A nanobody against an ANR family transcriptional regulator

The site on this ANR family transcriptional regulator posed a problem of mixed chemistry. It was a mostly helical surface on which leucines and phenylalanines lay close to glutamates, so a binder had to cover greasy side chains without stripping water from charges and leaving them unpaired.

The target sequence was: MPESSYYMKLAEKASESEQLSEFGVAAEQWFQASEVALSKDNRYWAIYRNQYCQQQLASLLKEECEHDNA

The starting nanobody (VHH) was: QLQLVESGGGLVQPGGSLRLSCAASGFTFSYYAMAWVRQPHGKGLEYIATILSIPSPTYYSDSVKGRFTISRDNAKNTLYLQMNSLKPEDTAMYYCARLLWRGGRFHIYKGQGTQVTVSS

The predicted pose of the binder on its target:
Amino acid sequence: MPESSYYMKLAEKASESEQLSEFGVAAEQWFQASEVALSKDNRYWAIYRNQYCQQQLASLLKEECEHDNA
Amino acid sequence: QLQLVESGGGLVQPGGSLRLSCAASGFTFSYYAMAWVRQPHGKGLEYIATILSIPSPTYYSDSVKGRFTISRDNAKNTLYLQMNSLKPEDTAMYYCARLLWRGGRFHIYKGQGTQVTVSS
Repeated sequence: MPESSYYMKLAEKASESEQLSEFGVAAEQWFQASEVALSKDNRYWAIYRNQYCQQQLASLLKEECEHDNA
Repeated sequence: QLQLVESGGGLVQPGGSLRLSCAASGFTFSYYAMAWVRQPHGKGLEYIATILSIPSPTYYSDSVKGRFTISRDNAKNTLYLQMNSLKPEDTAMYYCARLLWRGGRFHIYKGQGTQVTVSS
């Protein structure tokens, strides 16, 4: 078994949150997954997904801030 | 009850530094992702940086990356923005913002702001 079931469960939850566009939650879950990953490939993947979710969150924040000015 | 109070703004020369603070009260600070946004006079809001609630991974807009550092001290209920190598285009009202994701929607609360002016 090259990877832990704990990582797999966290990554599954992060992916579900990401698919729902809950990027703040997903970013935190991907970060947690990266900390417990046993394989380097899974660690890098979780870090990459964390970065993606943070970029999406920044885009949503920009949109919401522009609407608050209305 | 909920209050975000920004401070630390002022007038500074290009190339200078400032450190902004945001004092939070009326909510459990450590539970929330926080951000800094700014509004140049007569323009829309611009995203600057985000810091997550746990642990503290950070993300920056391209315009400030490498020059600004977001940080937080959960024991003091305080969010910070260290601004280095300031440029005239950094002149703006700076706001601290609490971020909330709830019910599939993104919600923001921001404070009153603190003015930063970068001029010779």

The structures were computed, and every effect on binding described here came from a calculation on the interface, not from an experiment. In each round a script mutated the best design so far, which I call the reference. Numbering runs sequentially along each chain and follows no antibody scheme.

Round one was L52H/S53K/P55Y, and my one-word summary of the prediction would be worse. In the reference, binder Leu52 lay against target Ala27 and Glu28, Ser53 hydrogen-bonded to that glutamate, and Pro55 grazed target Phe31. The variant could not be placed reliably on the target, so there were no new contacts to inspect, and I could not blame any single mutation.

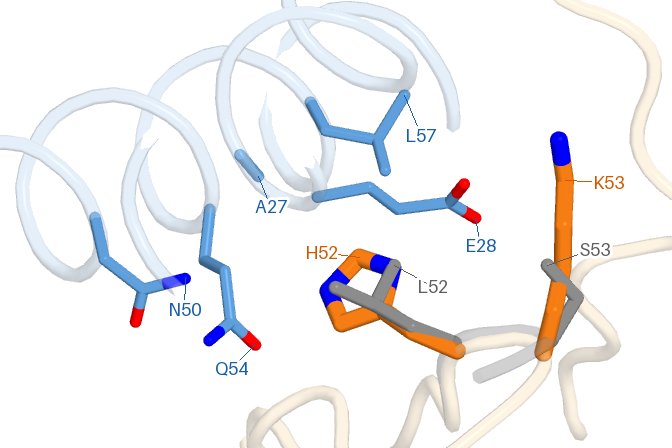
L52H and S53K, with the variant laid onto the earlier pose, showing old side chains in gray, new ones in orange and target Ala27, Glu28 and Gln54 in blue. These views use one predicted model apiece and draw its polar contacts as dashes; only those that persist from model to model count as bonds in the text.

Relative to the reference, F106W weakened the predicted association. Binder Phe106 had rested on target Leu57, Leu60, Leu61 and Glu64, a largely hydrophobic stripe along a helix. Tryptophan gave no dependable model of the complex. The larger ring may have been more than that spot could accommodate.

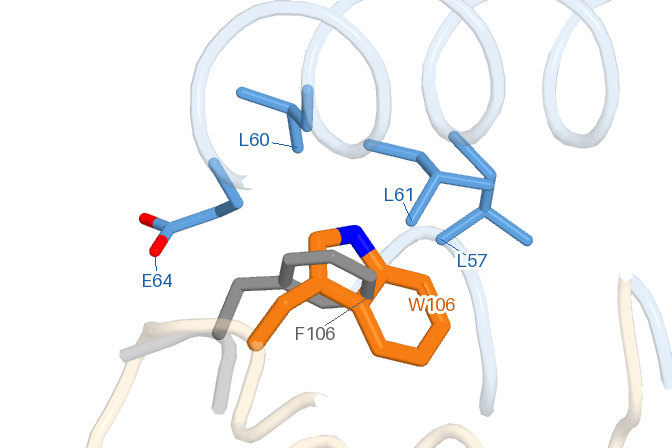
F106W beside target Leu57, Leu60, Leu61 and Glu64.

Next came P57L/F106V/H107S, and the predicted outcome was a large gain of affinity, making it the new reference. Binder Leu57 kept the proline's contact with target Phe31 and also reached Glu28. Val106 covered less than the phenylalanine had, just target Leu60 and Leu61, while Ser107 brushed target Glu64 where histidine had made no consistent contact. Elsewhere, the backbone of binder Ile54 gained a hydrogen bond to target Glu28, binder Thr50 met target Leu61, and binder Trp101 traded target Ser21 and Leu60 for target Leu57. I read this as a better overall seating, though the round could not apportion the credit.

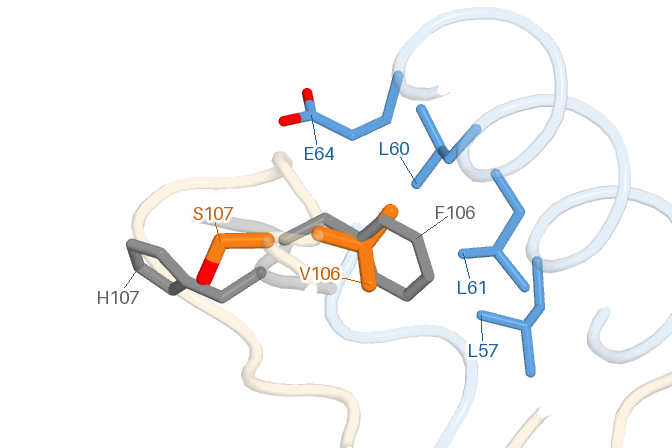
F106V and H107S with target Leu57, Leu60, Leu61 and Glu64.

Benchmarked against that new reference, I54V ranked far lower for predicted binding. Valine still lay against target Glu28 and Phe31, but the backbone hydrogen bond to Glu28 disappeared, and binder Leu57 lost touch with the same glutamate. That was a heavy price for one carbon, and it suggested that isoleucine helped position the surrounding loop.

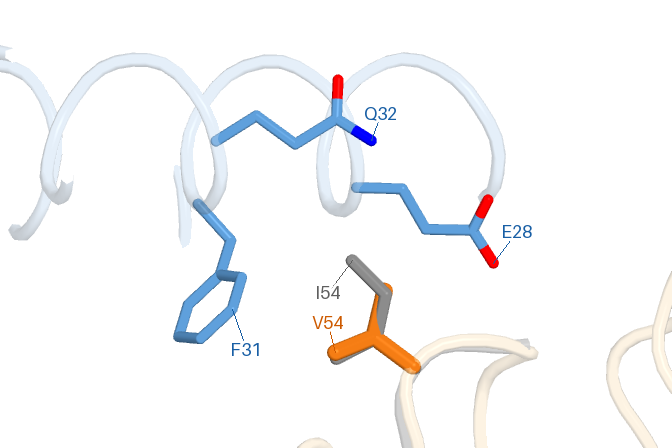
I54V near target Glu28, Phe31 and Gln32.

For L57I, modelled binding was lower. The isoleucine retained target Glu28 and Phe31 and added Gln54, yet the binder lost both the Ile54 backbone bond to target Glu28 and the Arg105 salt bridge to target Glu64. Isoleucine branches closer to the backbone than leucine does, which may have nudged the loop out of place.

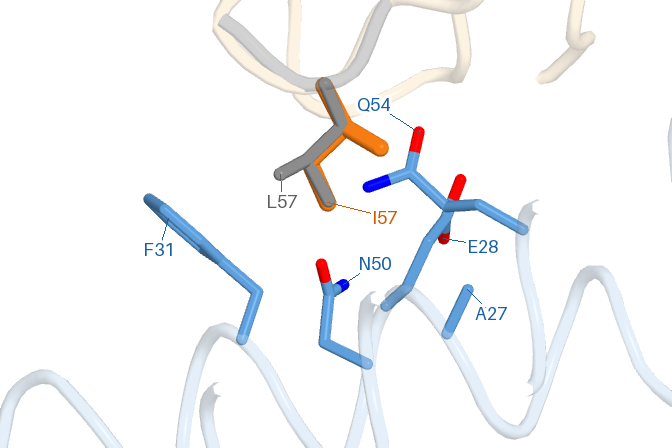
L57I among target Ala27, Glu28, Phe31, Asn50 and Gln54.

If I had to sum up T50M/I54W/V106Q, the prediction was far worse. The original side chains all touched hydrophobic parts of the target: Thr50 at its Leu61, Ile54 at its Phe31, and Val106 at its Leu60 and Leu61. The variant had no trustworthy binding orientation. Extra bulk and a polar amide facing leucines were both plausible culprits, but they could not be separated.

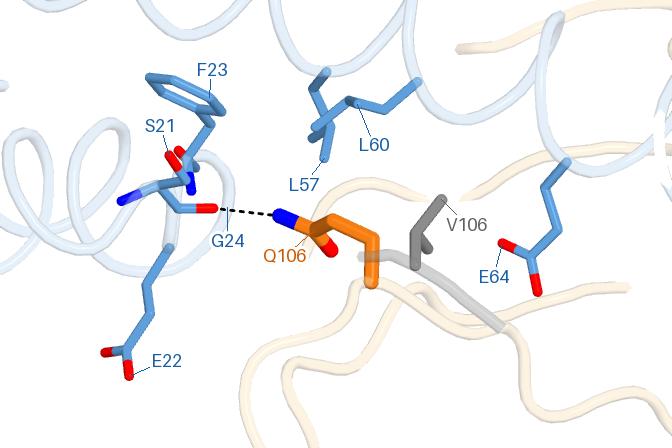
V106Q with target residues including Glu22, Phe23, Leu57, Leu60 and Glu64.

Compared with the reference, T50N greatly weakened the computed association. Threonine had sat against target Leu61, whereas asparagine only skimmed Ala58 and Leu61. The binder's Ile54 backbone bond and Arg105 salt bridge were lost again, as was the contact of its Tyr59 with target Gln54. Threonine offers a methyl group, and I suspect that suited this nonpolar patch better than an amide, which is costly to pull out of water.

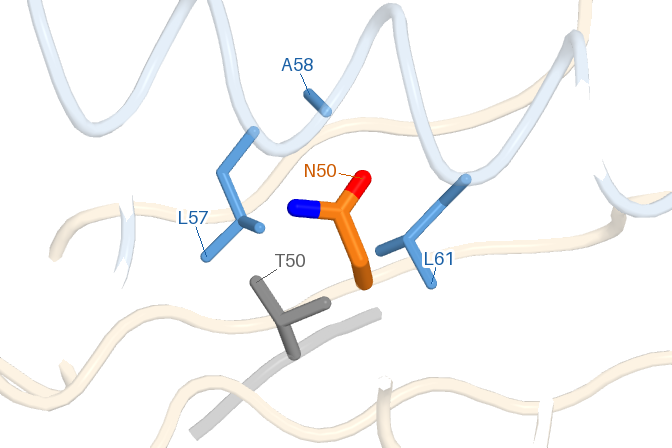
T50N opposite target Leu57, Ala58 and Leu61.

The predicted outcome for R105L was essentially no change in affinity, and the reference kept its arginine. That side chain had formed a salt bridge with target Glu64 and a hydrogen bond to target His67, while leucine found no lasting partner. Those polar links apparently contributed little, as often happens when water competes for the same groups. Losing the bridge was therefore unlikely to explain the earlier declines.

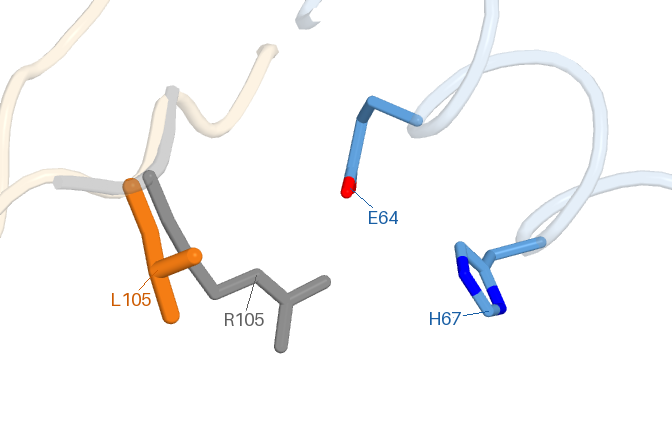
R105L alongside target Glu64 and His67.

Set against the reference, L52Y/I54V/L57V ranked far lower in modelled binding. Binder Leu52, Ile54 and Leu57 had clustered around target Glu28, the latter two also covering Phe31, and the variant yielded no reliable complex. I54V had already been very costly alone, so this round said little about the other two mutations.

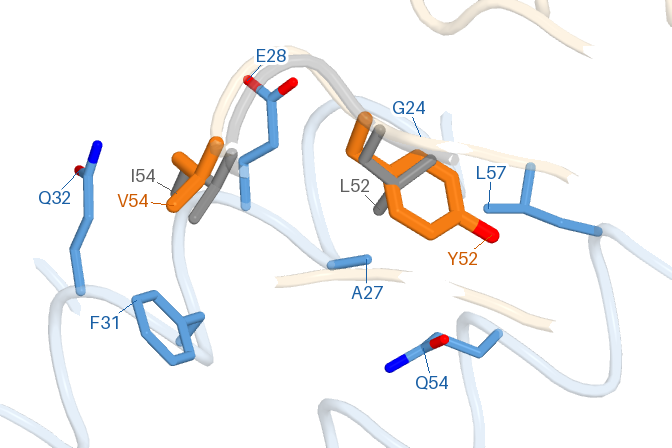
L52Y and I54V with target residues including Ala27, Glu28, Phe31 and Gln32.

For S56V/W101Q/R102K, predicted binding was much lower. Binder Trp101 had leaned on target Gly24 and Leu57; glutamine instead lay against target Glu22 and Phe23 and hydrogen-bonded to the backbone from Ser21 to Gly24. Val56 lost the serine's faint contact with target Phe31, and Lys102 just reached target Glu22. Meanwhile binder Thr50 came off target Leu61, and binder Ile54 and Leu57 stopped packing against target Glu28. Those losses may have outweighed the new bonds, but which mutation caused them was unclear.

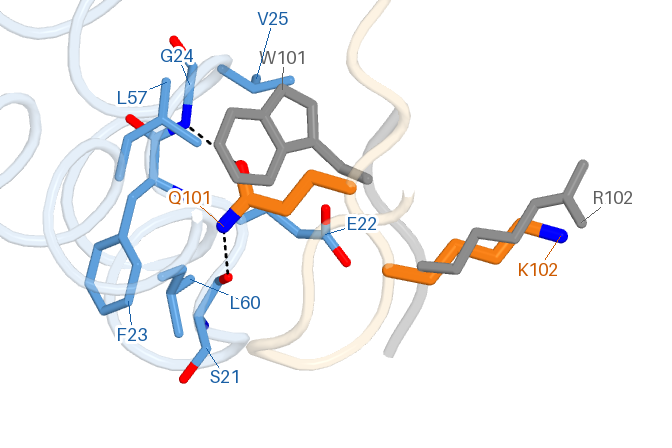
W101Q and R102K by target Ser21 through Val25, Leu57 and Leu60.

In a word, the prediction for W101E was better, and it became the reference. Glutamate kept the tryptophan's contact with target Leu57, lay against Glu22 and Phe23, and hydrogen-bonded to the backbone of Phe23 and Gly24. The backbone of binder Thr58 also gained a bond to target Gln54, although binder Thr50 left target Leu61. Backbone NH groups at the start of a helix often lack partners, and satisfying them probably outweighed the repulsion from nearby target Glu22.

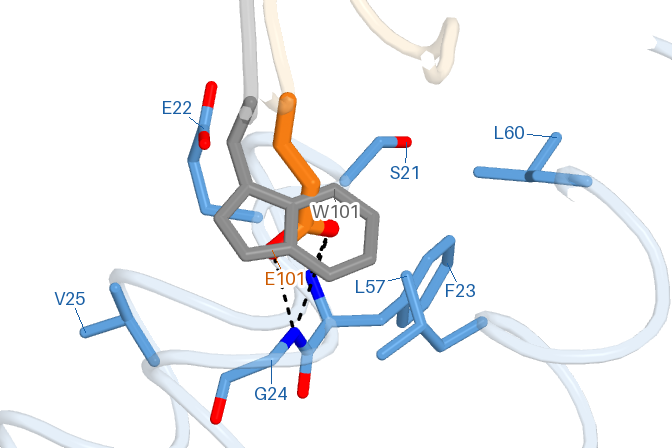
W101E with target Ser21 through Val25, Leu57 and Leu60.

Relative to this reference, V106R sharply weakened the predicted association. Arginine touched target Leu60 but lost the valine's contact with Leu61, and the whole nanobody shifted. Its Tyr31 and Tyr32 now engaged target Glu28, while its Leu52 contact and Ser53 backbone bond there were lost. A long, charged side chain seemed a poor match for the leucine stripe.

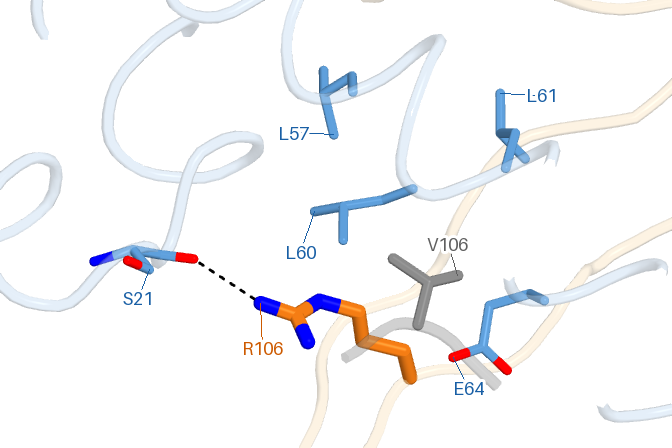
V106R near target Ser21, Leu57, Leu60, Leu61 and Glu64.

With E101H, the computed outcome was no appreciable change in affinity, so glutamate stayed. Histidine touched the same target residues, Glu22, Phe23 and Leu57, and bonded to the backbone of Ser21 and Phe23 in place of Phe23 and Gly24. I inferred that reaching this backbone mattered more than carrying a negative charge.

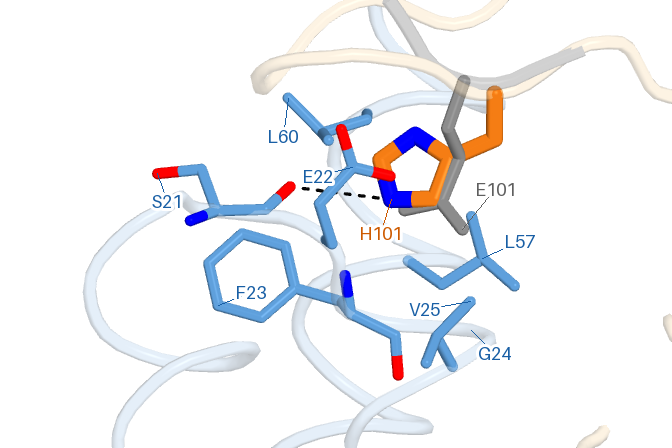
E101H beside target Ser21 through Val25, Leu57 and Leu60.

Benchmarked against the reference, L57H/E101N/S107N ranked far lower for expected binding. Binder His57 abandoned target Glu28 and Phe31 for a hydrogen bond to Gln54. Asn101 touched only target Glu22, without the backbone bonds, and Asn107 had no stable partner. The nanobody moved, losing the backbone bonds from its Ser53 and Ile54 to target Glu28. Two patches deteriorated together, so neither could take sole blame.

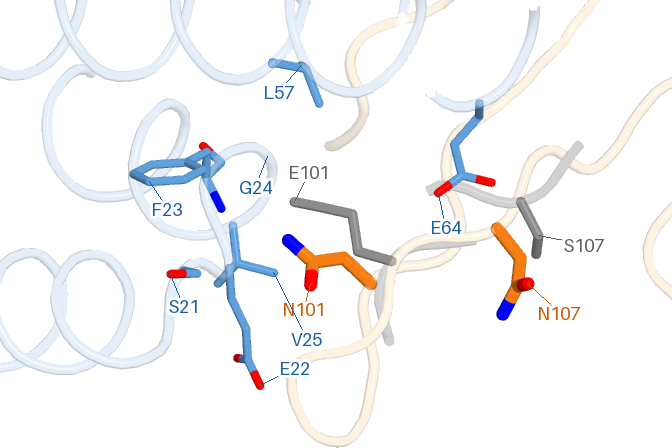
E101N and S107N with target Ser21 through Val25, Leu57 and Glu64.

For S53R, predicted binding was higher, and the mutation was carried forward. Serine had held target Glu28 through a backbone hydrogen bond alone. Arginine kept that bond, lay along the glutamate and formed a salt bridge with it. The neighbouring backbone bond from binder Ile54 was lost, so that bond was evidently dispensable here, perhaps because the arginine more than replaced it.

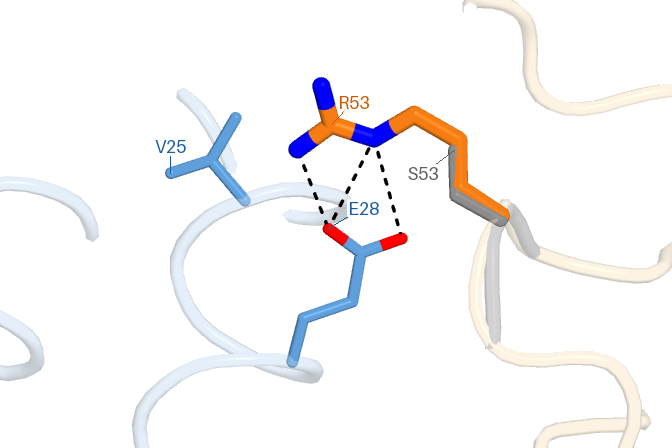
S53R next to target Val25 and Glu28.

My word for the E101Q prediction would be neutral, and the reference stood. Glutamine kept the bond to the target's Gly24 backbone and the contact with its Leu57, but gave up Glu22 and Phe23. Possibly in compensation, the backbone of binder Gly103 bonded to target Glu22, and binder Tyr47 reached target Lys62. This tolerance hinted that glutamine alone had not sunk S56V/W101Q/R102K, although the backgrounds differed.

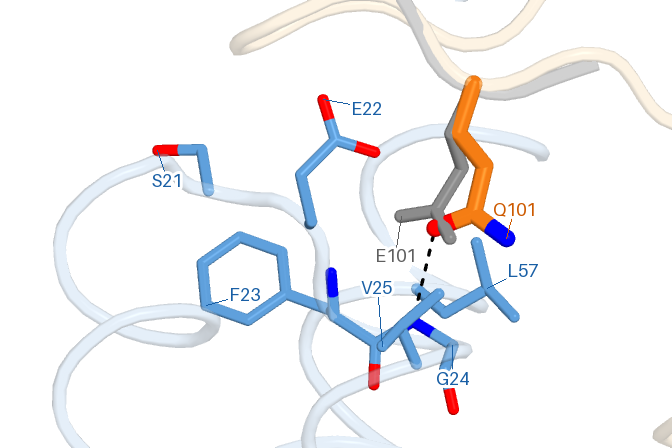
E101Q facing target Ser21 through Val25 and Leu57.

The best design overall carried S53R/P57L/W101E/F106V/H107S. It was predicted to bind far better than the start, and its interface was modelled with confidence.

Its sequence was: QLQLVESGGGLVQPGGSLRLSCAASGFTFSYYAMAWVRQPHGKGLEYIATILRIPSLTYYSDSVKGRFTISRDNAKNTLYLQMNSLKPEDTAMYYCARLLERGGRVSIYKGQGTQVTVSS

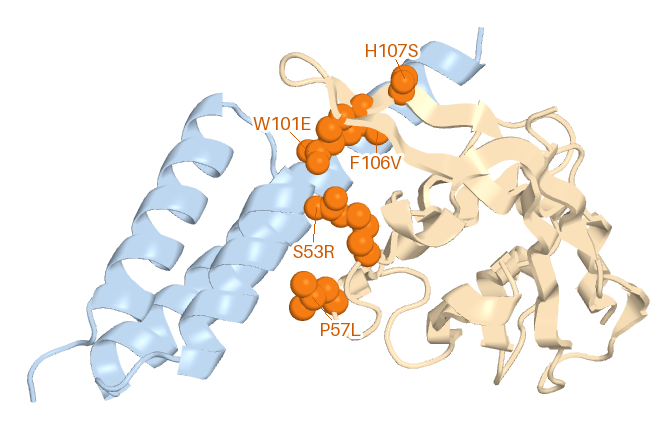
The whole final complex, with the target in pale blue, the binder in pale orange and side chains that differ from the start as orange spheres.

Taken together, the predictions favored a binder that surrounded target Glu28 and Phe31 with aliphatic side chains from its Leu52, Ile54 and Leu57, and paired the glutamate's charge with Arg53. Shape mattered there, since even valine at 54 or isoleucine at 57 lowered modelled binding. At the target's Phe23 and Gly24 backbone, they favored a polar side chain at binder position 101 long enough to make hydrogen bonds, with glutamate, histidine and glutamine faring about equally.

Along the target helix running through Gln54 to Cys65, the modelled interface rested on binder Val37, Leu45, Tyr47, Tyr59, Leu99, Val106 and Ile108, helped by the Thr58 backbone. A compact hydrophobic residue at 106 belonged to the best combination, while the salt bridge from 105 appeared optional. The predictions argued against tryptophan or arginine at 106, against asparagine in place of Thr50, and against changes that loosened the packing around target Glu28.